# Reading a minibinder's interface with a PUA domain protein

The starting design is a 92-residue minibinder that lays its β-sheet against the target, a PUA domain-containing protein from Actinomycetota.

Target sequence: MPHNRNLSARKLWIAFAAQHSGSVVVDDGARTALIERNTSLLHAGIVEVHGDFVAGDTVEIKDMRDVVFARGMVSVDAVQASAAAGRHSSELPDGVVTELVHRDDLVILLNTK

Starting binder: QILKIIFSENTDDRAKEILIDFIKRFPKKFSDVESIEPLEFLKDGDGDEIIKLRVKIKGKYYDYFLLYEKDSDEFEFYRLNENGELEEIELN

Backbone model:
């Protein structure tokens, strides 16, 4: 896909400049999908939600061993993220998007382990 | 002056490769640069690779950000300005 410079600046902001307002813990399947297949983070892959955030805030994304491996901008607030956590799209109320974090709003930390 | 590239034991080999390629491609951008150190290495959802750099110029340290787009083989280069905003640096 062609590169978009406005998207590059947005990703750099998410990675380095935005204040991180909480965190989510994801299961192993979601971690693999994010790292290897460049997918969005779906509510179905979320195990825990921590902190207070609103839609448009940036959060840290952690694996099951509590290691931060990604950062991303959330589509919903912490209350809705907690209620939706672990639910597949068929289990969500009408109008609730399936992604907590869209792939365009996500960066993966490559030098963390 | 001689540019000093600082790698730590934990610096990813791919990040080293990208930074060296960038310096070779745009050597005039480094004429006033005393040192460069890669601090963080990230990948976005499109697979573009991002390196946070600590750059020393005239005795002071600055945060710069290097983005490499693999599909186009192009670099983008940014810094934080005095207002904390990202500012793209032209490479031509």
């Amino acid at each position: 896909m062609p590169h978009n410079r406005n998207l590059s600046a947005r990703k750099l902001w998410i990675a380095f400049a935005a204040q991180h307002s909480g965190s989510v813990v994801v299961d192993d399947g979601a971690r693999t999908a994010l790292i290897e297949r460049n997918t969005s983070l779906l509510h179905a892959g979320i195990v825990e939600v921590h902190g207070d955030f609103v839609a448009g805030d940036t959060v840290e994304i952690k694996d099951m061993r509590d290691v931060v491996f990604a950062r991303g901008m959330v589509s919903v607030d912490a209350v809705q993220a907690s209620a939706a956590a672990g639910r597949h799209s068929s289990e969500l109320p009408d109008g609730v998007v399936t992604e907590l974090v869209h792939r365009d709003d996500l960066v993966i930390l490559l030098n963390t382990k | 002056q001689i540019l000093k590239i600082i790698f730590s034991e934990n610096t990813d080999d791919r990040a080293k490769e990208i930074l060296i390629d960038f310096i070779k491609r745009f050597p005039k951008k480094f004429s006033d640069v005393e040192s460069i150190e890669p601090l963080e290495f990230l990948k976005d959802g499109d697979g573009d690779e991002i390196i946070k750099l600590r750059v020393k110029i005239k005795g002071k340290y600055y945060d710069y950000f290097l983005l490499y787009e693999k599909d186009s083989d192009e670099f983008e280069f940014y810094r934080l300005n005095e207002n904390g905003e990202l500012e793209e640096i032209e490479l031509n």

The binder's second strand pairs, backbone to backbone, with target Ile108 and Leu110. Its sheet covers a target helix bearing Leu12, Trp13 and Phe16, and its acidic side chains form salt bridges with target Arg5, Lys11, Arg71 and Arg103.

All structures and mutation effects here are inferred from computation, not measured. Each candidate is made from the incumbent, the best design so far, and compared with it.

## Candidate 1

Q: Does D71Q/E88P reduce predicted binding?

A: No, predicted binding holds. Binder position 71 has no steady target contact before or after. Proline at 88 gives up the salt bridge to target Arg5, which appears dispensable. The starting design remains the incumbent.

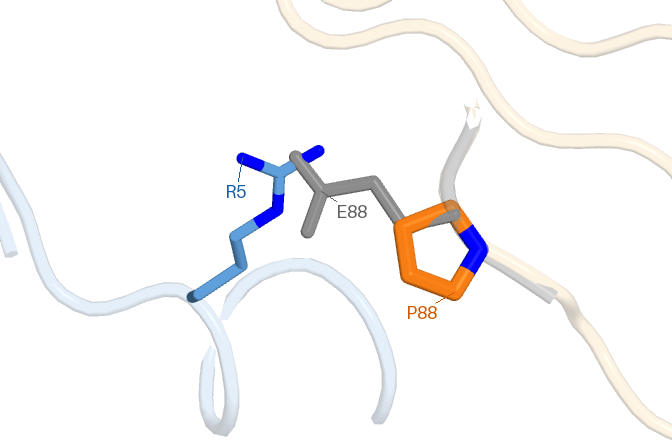
E88P beside target Arg5, with the old side chain gray, the new one orange and the target's residues blue. Each close-up shows one of several predicted models, with close polar atoms joined by dashes; the description keeps to bonds found in a majority of the models.

## Candidate 2

Q: Were the binder to carry F65Y, how would it fare?

A: Likely on par with the incumbent, which stays. Binder Phe65, on strand 4, rests against target Phe16. Tyrosine preserves the aromatic ring, but its placement is too uncertain to say whether that contact survives.

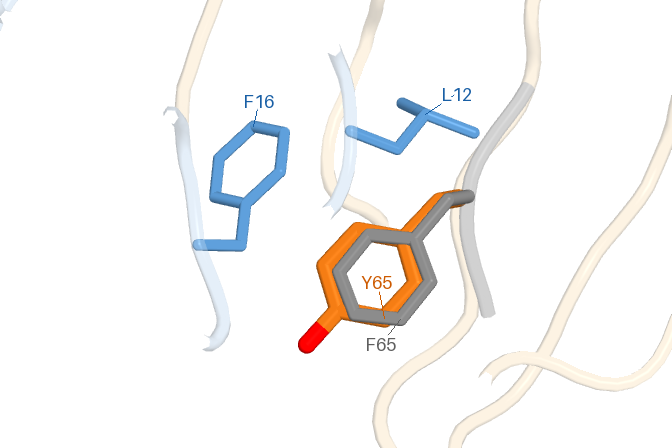
F65Y with target Leu12 and Phe16.

## Candidate 3

Q: What's the verdict on E76G?

A: Neutral: modelled binding is about the same. Binder Glu76, on strand 5, forms a salt bridge with target Arg5 and a hydrogen bond with Ser8. Glycine's position is uncertain, but it has no side chain for either job, so neither seems essential.

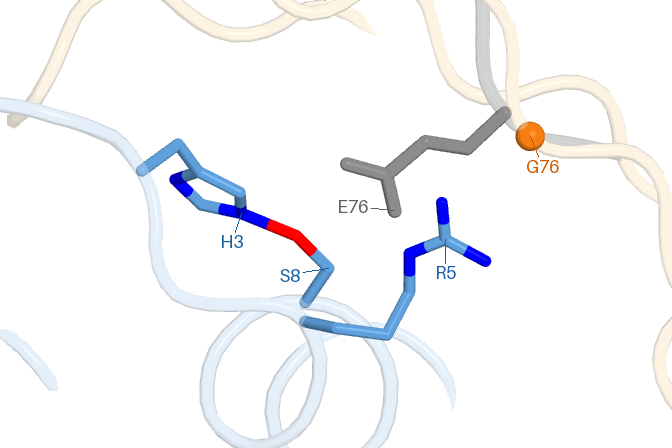
E76G with target His3, Arg5 and Ser8.

## Candidate 4

Q: Evaluate E76D: better binder, worse binder, or equivalent?

A: Equivalent, as predicted. The shorter acid still hydrogen-bonds to target Ser8 but no longer reaches Arg5, and binder Glu69 stops packing against target His3. Both losses appear tolerable.

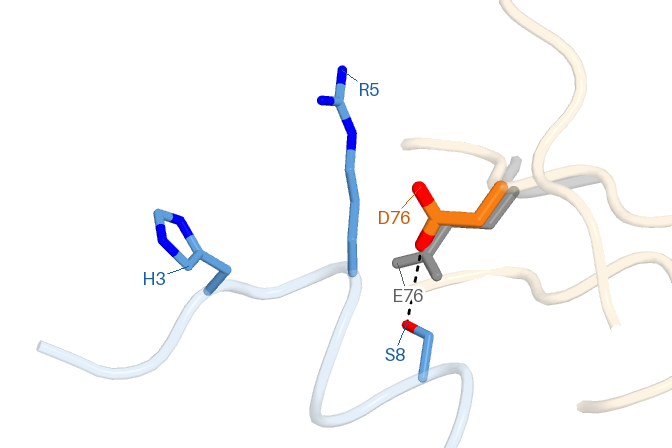
E76D near target His3, Arg5 and Ser8.

## Candidate 5

Q: Is the E76M variant predicted to be a poorer binder than the incumbent?

A: No, it is computed to be equivalent. Methionine lies against target Arg5, without the salt bridge or the bond to Ser8, while binder Phe41 gains a backbone hydrogen bond to target Asn111. Position 76 looks permissive, and the starting design stays.

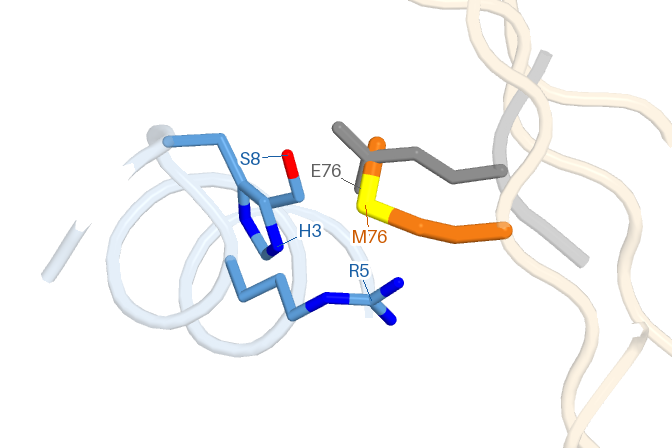
E76M alongside target His3, Arg5 and Ser8.

## Candidate 6

Q: Does G45A/K52S reduce predicted binding?

A: No, it greatly increases predicted binding. In a binder loop, Gly45 only grazes the target, whereas alanine nestles against target Arg103 and hydrogen-bonds to it through the backbone. On strand 3, Ser52 touches target Phe16 as lysine did, and binder Lys43 gains packing against target Ile108.

Alanine may steady the loop, and removing a lysine may suit this positively charged surface, but their contributions cannot be separated. Both mutations carry forward in the new incumbent.

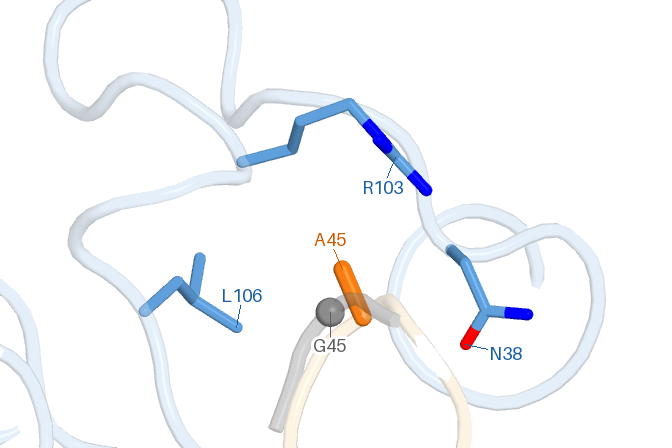
G45A with target Asn38, Arg103 and Leu106.

## Candidate 7

Q: Were the binder to carry K43Y, how would it fare?

A: Likely far worse than the incumbent. On the pairing strand, tyrosine keeps lysine's hydrogen bonds to the backbone of target Ile35 and Ile108, and its packing against Ile108 and Leu110. Binder Leu39 loses a backbone hydrogen bond to target Asn111, but the contacts hardly explain so large a drop.

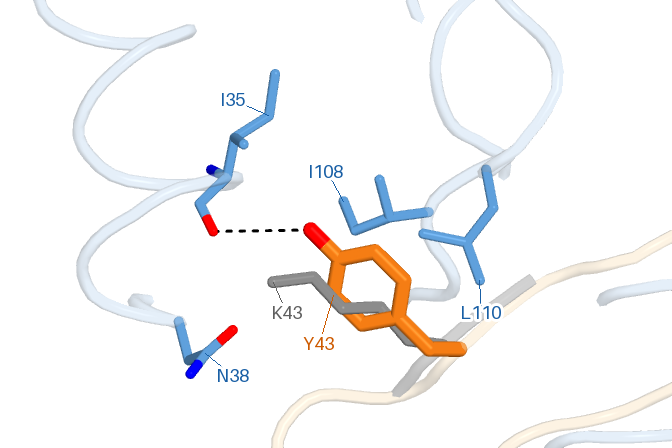
K43Y with target Ile35, Asn38, Ile108 and Leu110.

## Candidate 8

Q: What's the verdict on K43L?

A: Unfavourable, with much weaker predicted binding. Leucine preserves strand pairing but loses the hydrogen bond to target Ile35 and the packing against Ile108. Binder Asp46 also loses its salt bridge to target Arg103. Since tyrosine keeps lysine's contacts and also fares badly, lysine's charge or slender flexibility may be what matters.

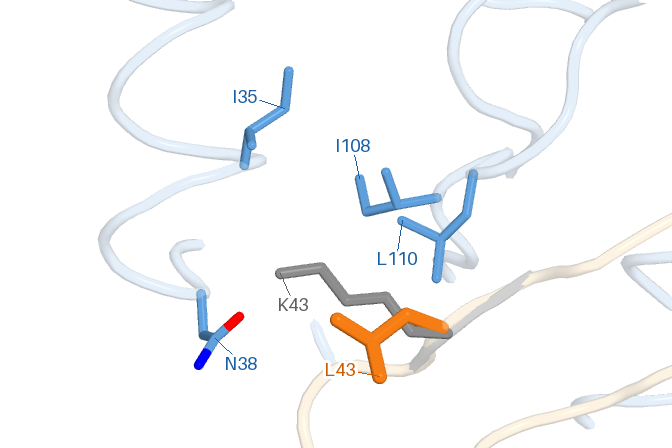
K43L among target Ile35, Asn38, Ile108 and Leu110.

## Candidate 9

Q: Evaluate E40L/F65L: better binder, worse binder, or equivalent?

A: A far worse binder, by prediction. Binder Glu40, on strand 2, forms a salt bridge with target Arg71, and both original residues touch target Phe16. Neither leucine can be placed reliably. The lost charge, the lost ring or both could be responsible.

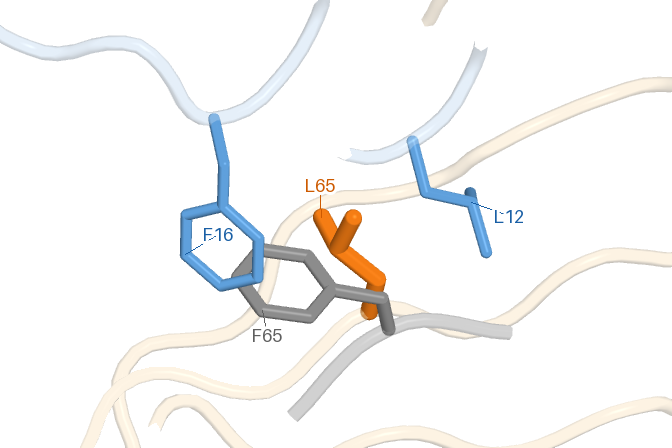
F65L with target Leu12 and Phe16.

## Candidate 10

Q: Is the E40V/Y78L variant predicted to be a poorer binder than the incumbent?

A: Yes, it is expected to be much poorer. Valine cannot form the salt bridge to target Arg71, and leucine removes the strand 5 ring that lies against target Leu12. The new geometry is uncertain, and neither mutation can be singled out.

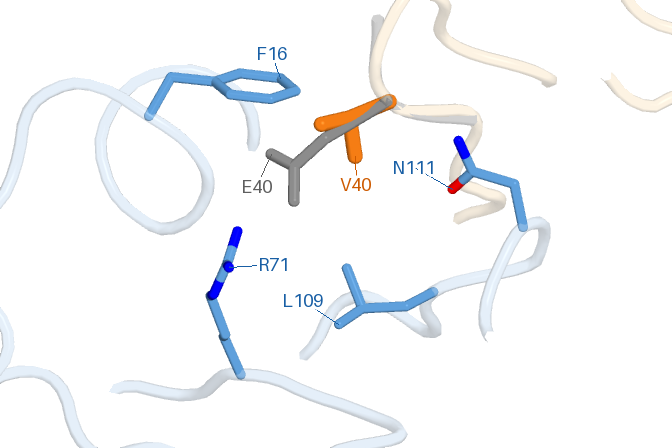
E40V with target Phe16, Arg71, Leu109 and Asn111.

## Candidate 11

Q: Does E40W/K43L reduce predicted binding?

A: Yes, predicted binding falls sharply. The side chains that bond to target Arg71 and Ile35 are both replaced, and their successors have no dependable placement. K43L is already very costly alone, so this says little about tryptophan.

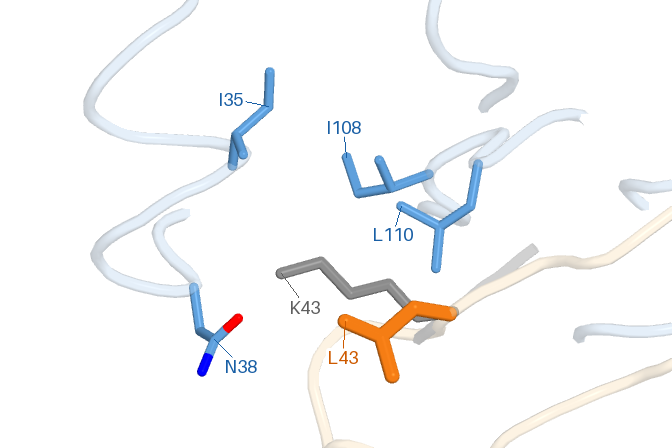
K43L near target Ile35, Asn38, Ile108 and Leu110.

## Candidate 12

Q: Were the binder to carry S52F/L67A, how would it fare?

A: Likely much worse than the incumbent. Binder Phe52 still meets target Phe16, but Ala67, on strand 4, loses leucine's contact with target Ser8. Packing also lapses between binder Ile50 and target Phe16, and between binder Lys43 and target Ile108. Crowding at 52 or a gap at 67 may unsettle the sheet's fit.

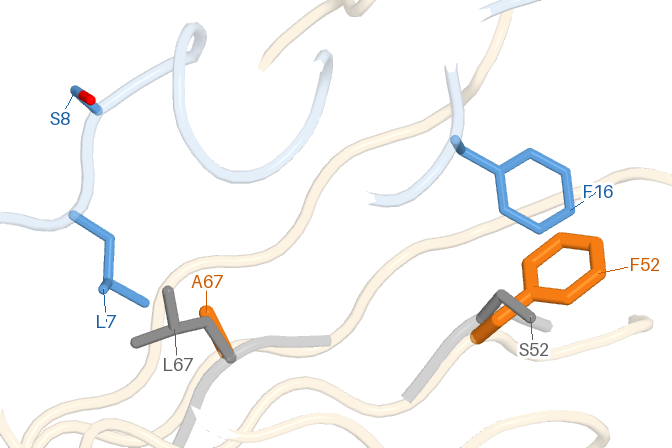
S52F/L67A with target Leu7, Ser8 and Phe16.

## Candidate 13

Q: What's the verdict on D46N/E76K?

A: Neutral: computed binding is essentially unchanged. Binder loop residue 46 loses its salt bridges to target Lys11 and Arg103, and binder positions 76 and 88 lose theirs to target Arg5. Binder Lys76 still hydrogen-bonds to target Ser8, now joined by binder Glu69. These bridges may add little, as is common for exposed charges. The incumbent stays.

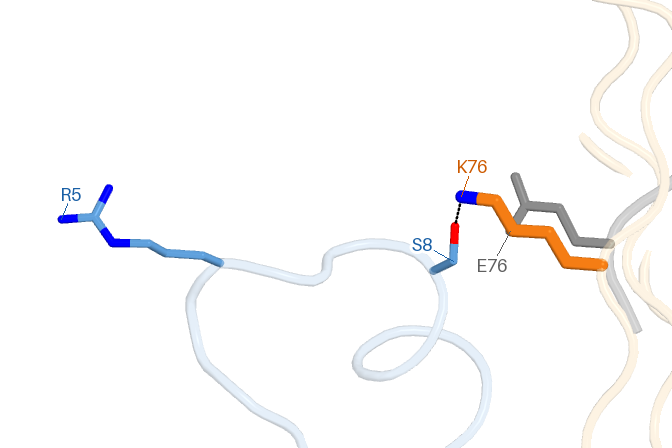
E76K with target Arg5 and Ser8.

## Candidate 14

Q: Evaluate A45I/L86N: better binder, worse binder, or equivalent?

A: A worse binder, as modelled. Binder Ile45 touches target Asn38 and Arg103 but lacks alanine's backbone hydrogen bond. On strand 6, Asn86 stays against target Leu12 but loses Trp13. Elsewhere, the binder loses its Lys43 hydrogen bond to target Ile35, its Asp46 bridge to target Arg103 and its Ile50 contact with target Leu12. Loop bulk or polarity beside the helix could each contribute.

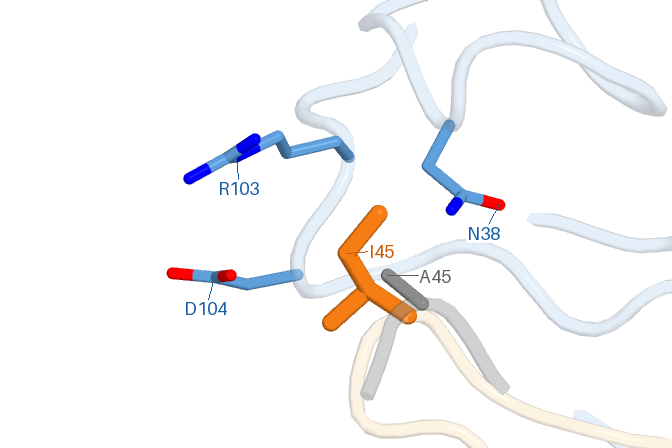
A45I with target Asn38, Arg103 and Asp104.

## Candidate 15

Q: Is the E40S/E88D variant predicted to be a poorer binder than the incumbent?

A: Yes, far poorer in the prediction. Binder Asp88 preserves the salt bridge to target Arg5, while Ser40 keeps touching target Phe16 but loses the bridge to Arg71. That loss is the likeliest cause, although E40S is not tested alone.

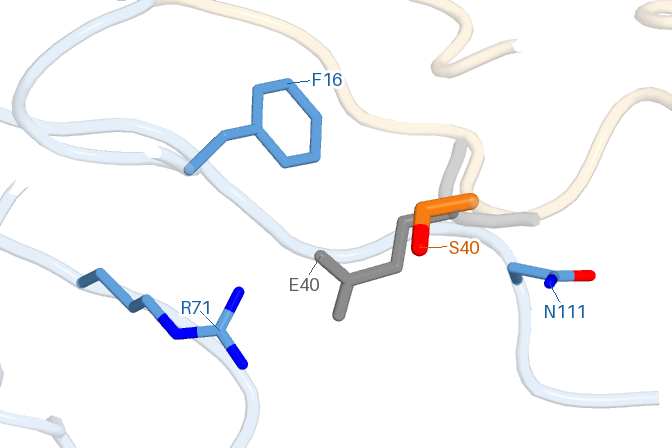
E40S with target Phe16, Arg71 and Asn111.

## Candidate 16

Q: Does D12M/E40W reduce predicted binding?

A: Yes, it greatly reduces predicted binding. Neither new residue can be located with confidence. Binder Asp12, in a loop, only brushes target Leu110, so suspicion again falls on removing the acid that pairs with target Arg71.

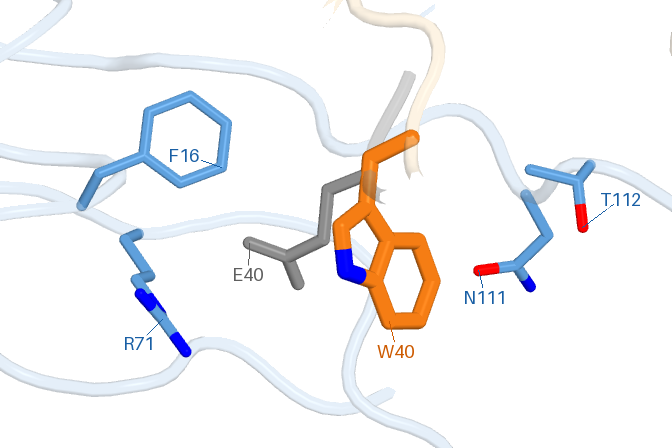
E40W with target Phe16, Arg71, Asn111 and Thr112.

## Candidate 17

Q: Were the binder to carry F65W, how would it fare?

A: Likely worse than the incumbent. Tryptophan lies against target Leu12 and Phe16 just as the incumbent's phenylalanine does, so the contacts offer no explanation. Given that the starting design tolerates tyrosine, the larger double ring may fit less comfortably.

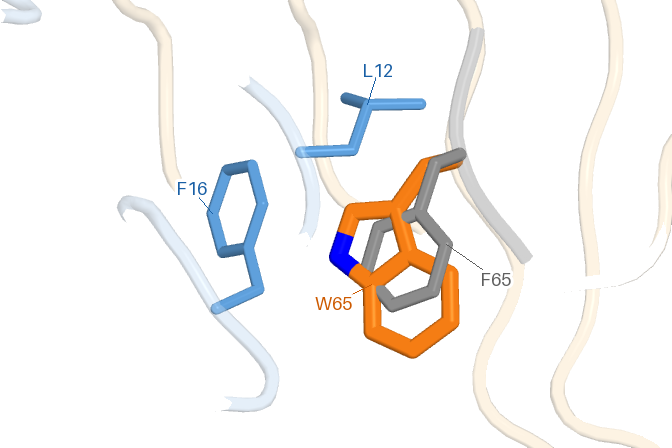
F65W beside target Leu12 and Phe16.

## Candidate 18

Q: What's the verdict on L67E/L86E?

A: Unfavourable, with far weaker modelled binding. Binder Glu67 trades packing for a hydrogen bond to target Ser8, and binder Glu86 touches target Ala9 and Leu12 but leaves Trp13. Binder Ile50 and Glu88 also part from target Phe16 and Arg5, respectively. Placing charges against a largely hydrophobic helix face is probably costly.

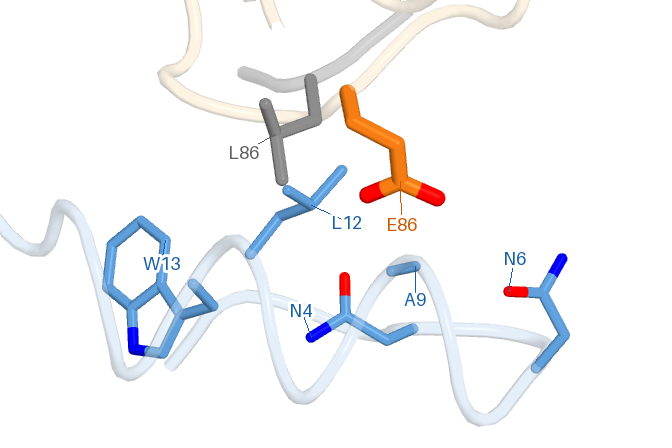
L86E with target Ala9, Leu12 and Trp13.

## Candidate 19

Q: Evaluate L86F: better binder, worse binder, or equivalent?

A: A far better binder, by prediction. Like leucine, phenylalanine meets target Leu12 and Trp13, but its broad ring may cover them more fully. Binder Leu67 gains contact with target Leu12, and binder Tyr78 with target Ser8. Meanwhile, binder Asp46 loses its bridge to target Lys11, and binder Ile50 leaves target Leu12. As the sole mutation, L86F earns the credit and carries forward.

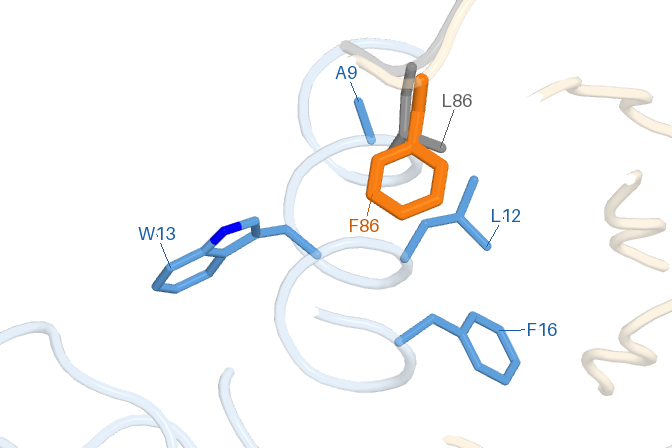
L86F with target Ala9, Leu12, Trp13 and Phe16.

## What the target wants

The best design overall carries G45A/K52S/L86F. It is predicted to bind far better than the start, and its interface is modelled with confidence.

Final binder: QILKIIFSENTDDRAKEILIDFIKRFPKKFSDVESIEPLEFLKDADGDEIISLRVKIKGKYYDYFLLYEKDSDEFEFYRLNENGEFEEIELN

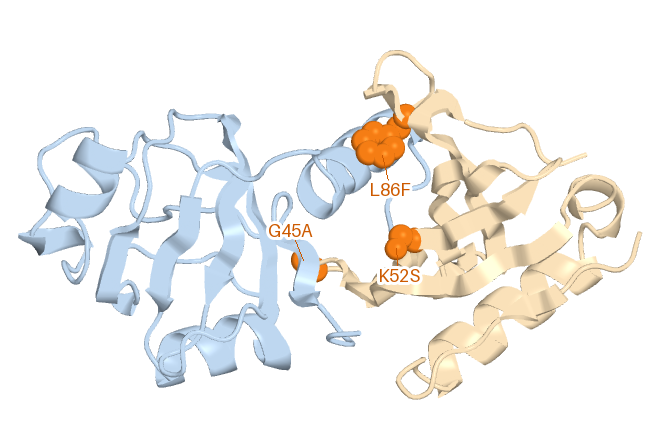
The final complex, with the target pale blue, the binder pale orange and the G45A/K52S/L86F side chains as orange spheres.

The predictions favor a binder strand paired with target Ile108 and Leu110, carrying glutamate at 40 to meet target Arg71 and lysine at 43 to reach the backbone of target Ile35. Single mutations argue against tyrosine or leucine at 43. Every candidate lacking Glu40 fares far worse, though each has a second mutation.

Over the target helix, they favor hydrophobic side chains of suitable size: phenylalanine at binder position 86 against target Leu12 and Trp13, and a single aromatic ring at 65 rather than tryptophan. Binder Leu42, Ile50, Leu67 and Tyr78 complete this surface, although none is tested alone. Small residues at 45 and 52, alanine and serine, are favored as a pair.

The binder's acids at 46, 76 and 88 appear replaceable. The predictions favor putting variation there, while avoiding polar or charged residues at 67 and 86 and bulky ones at 45 and 52, cautions that rest on paired mutations.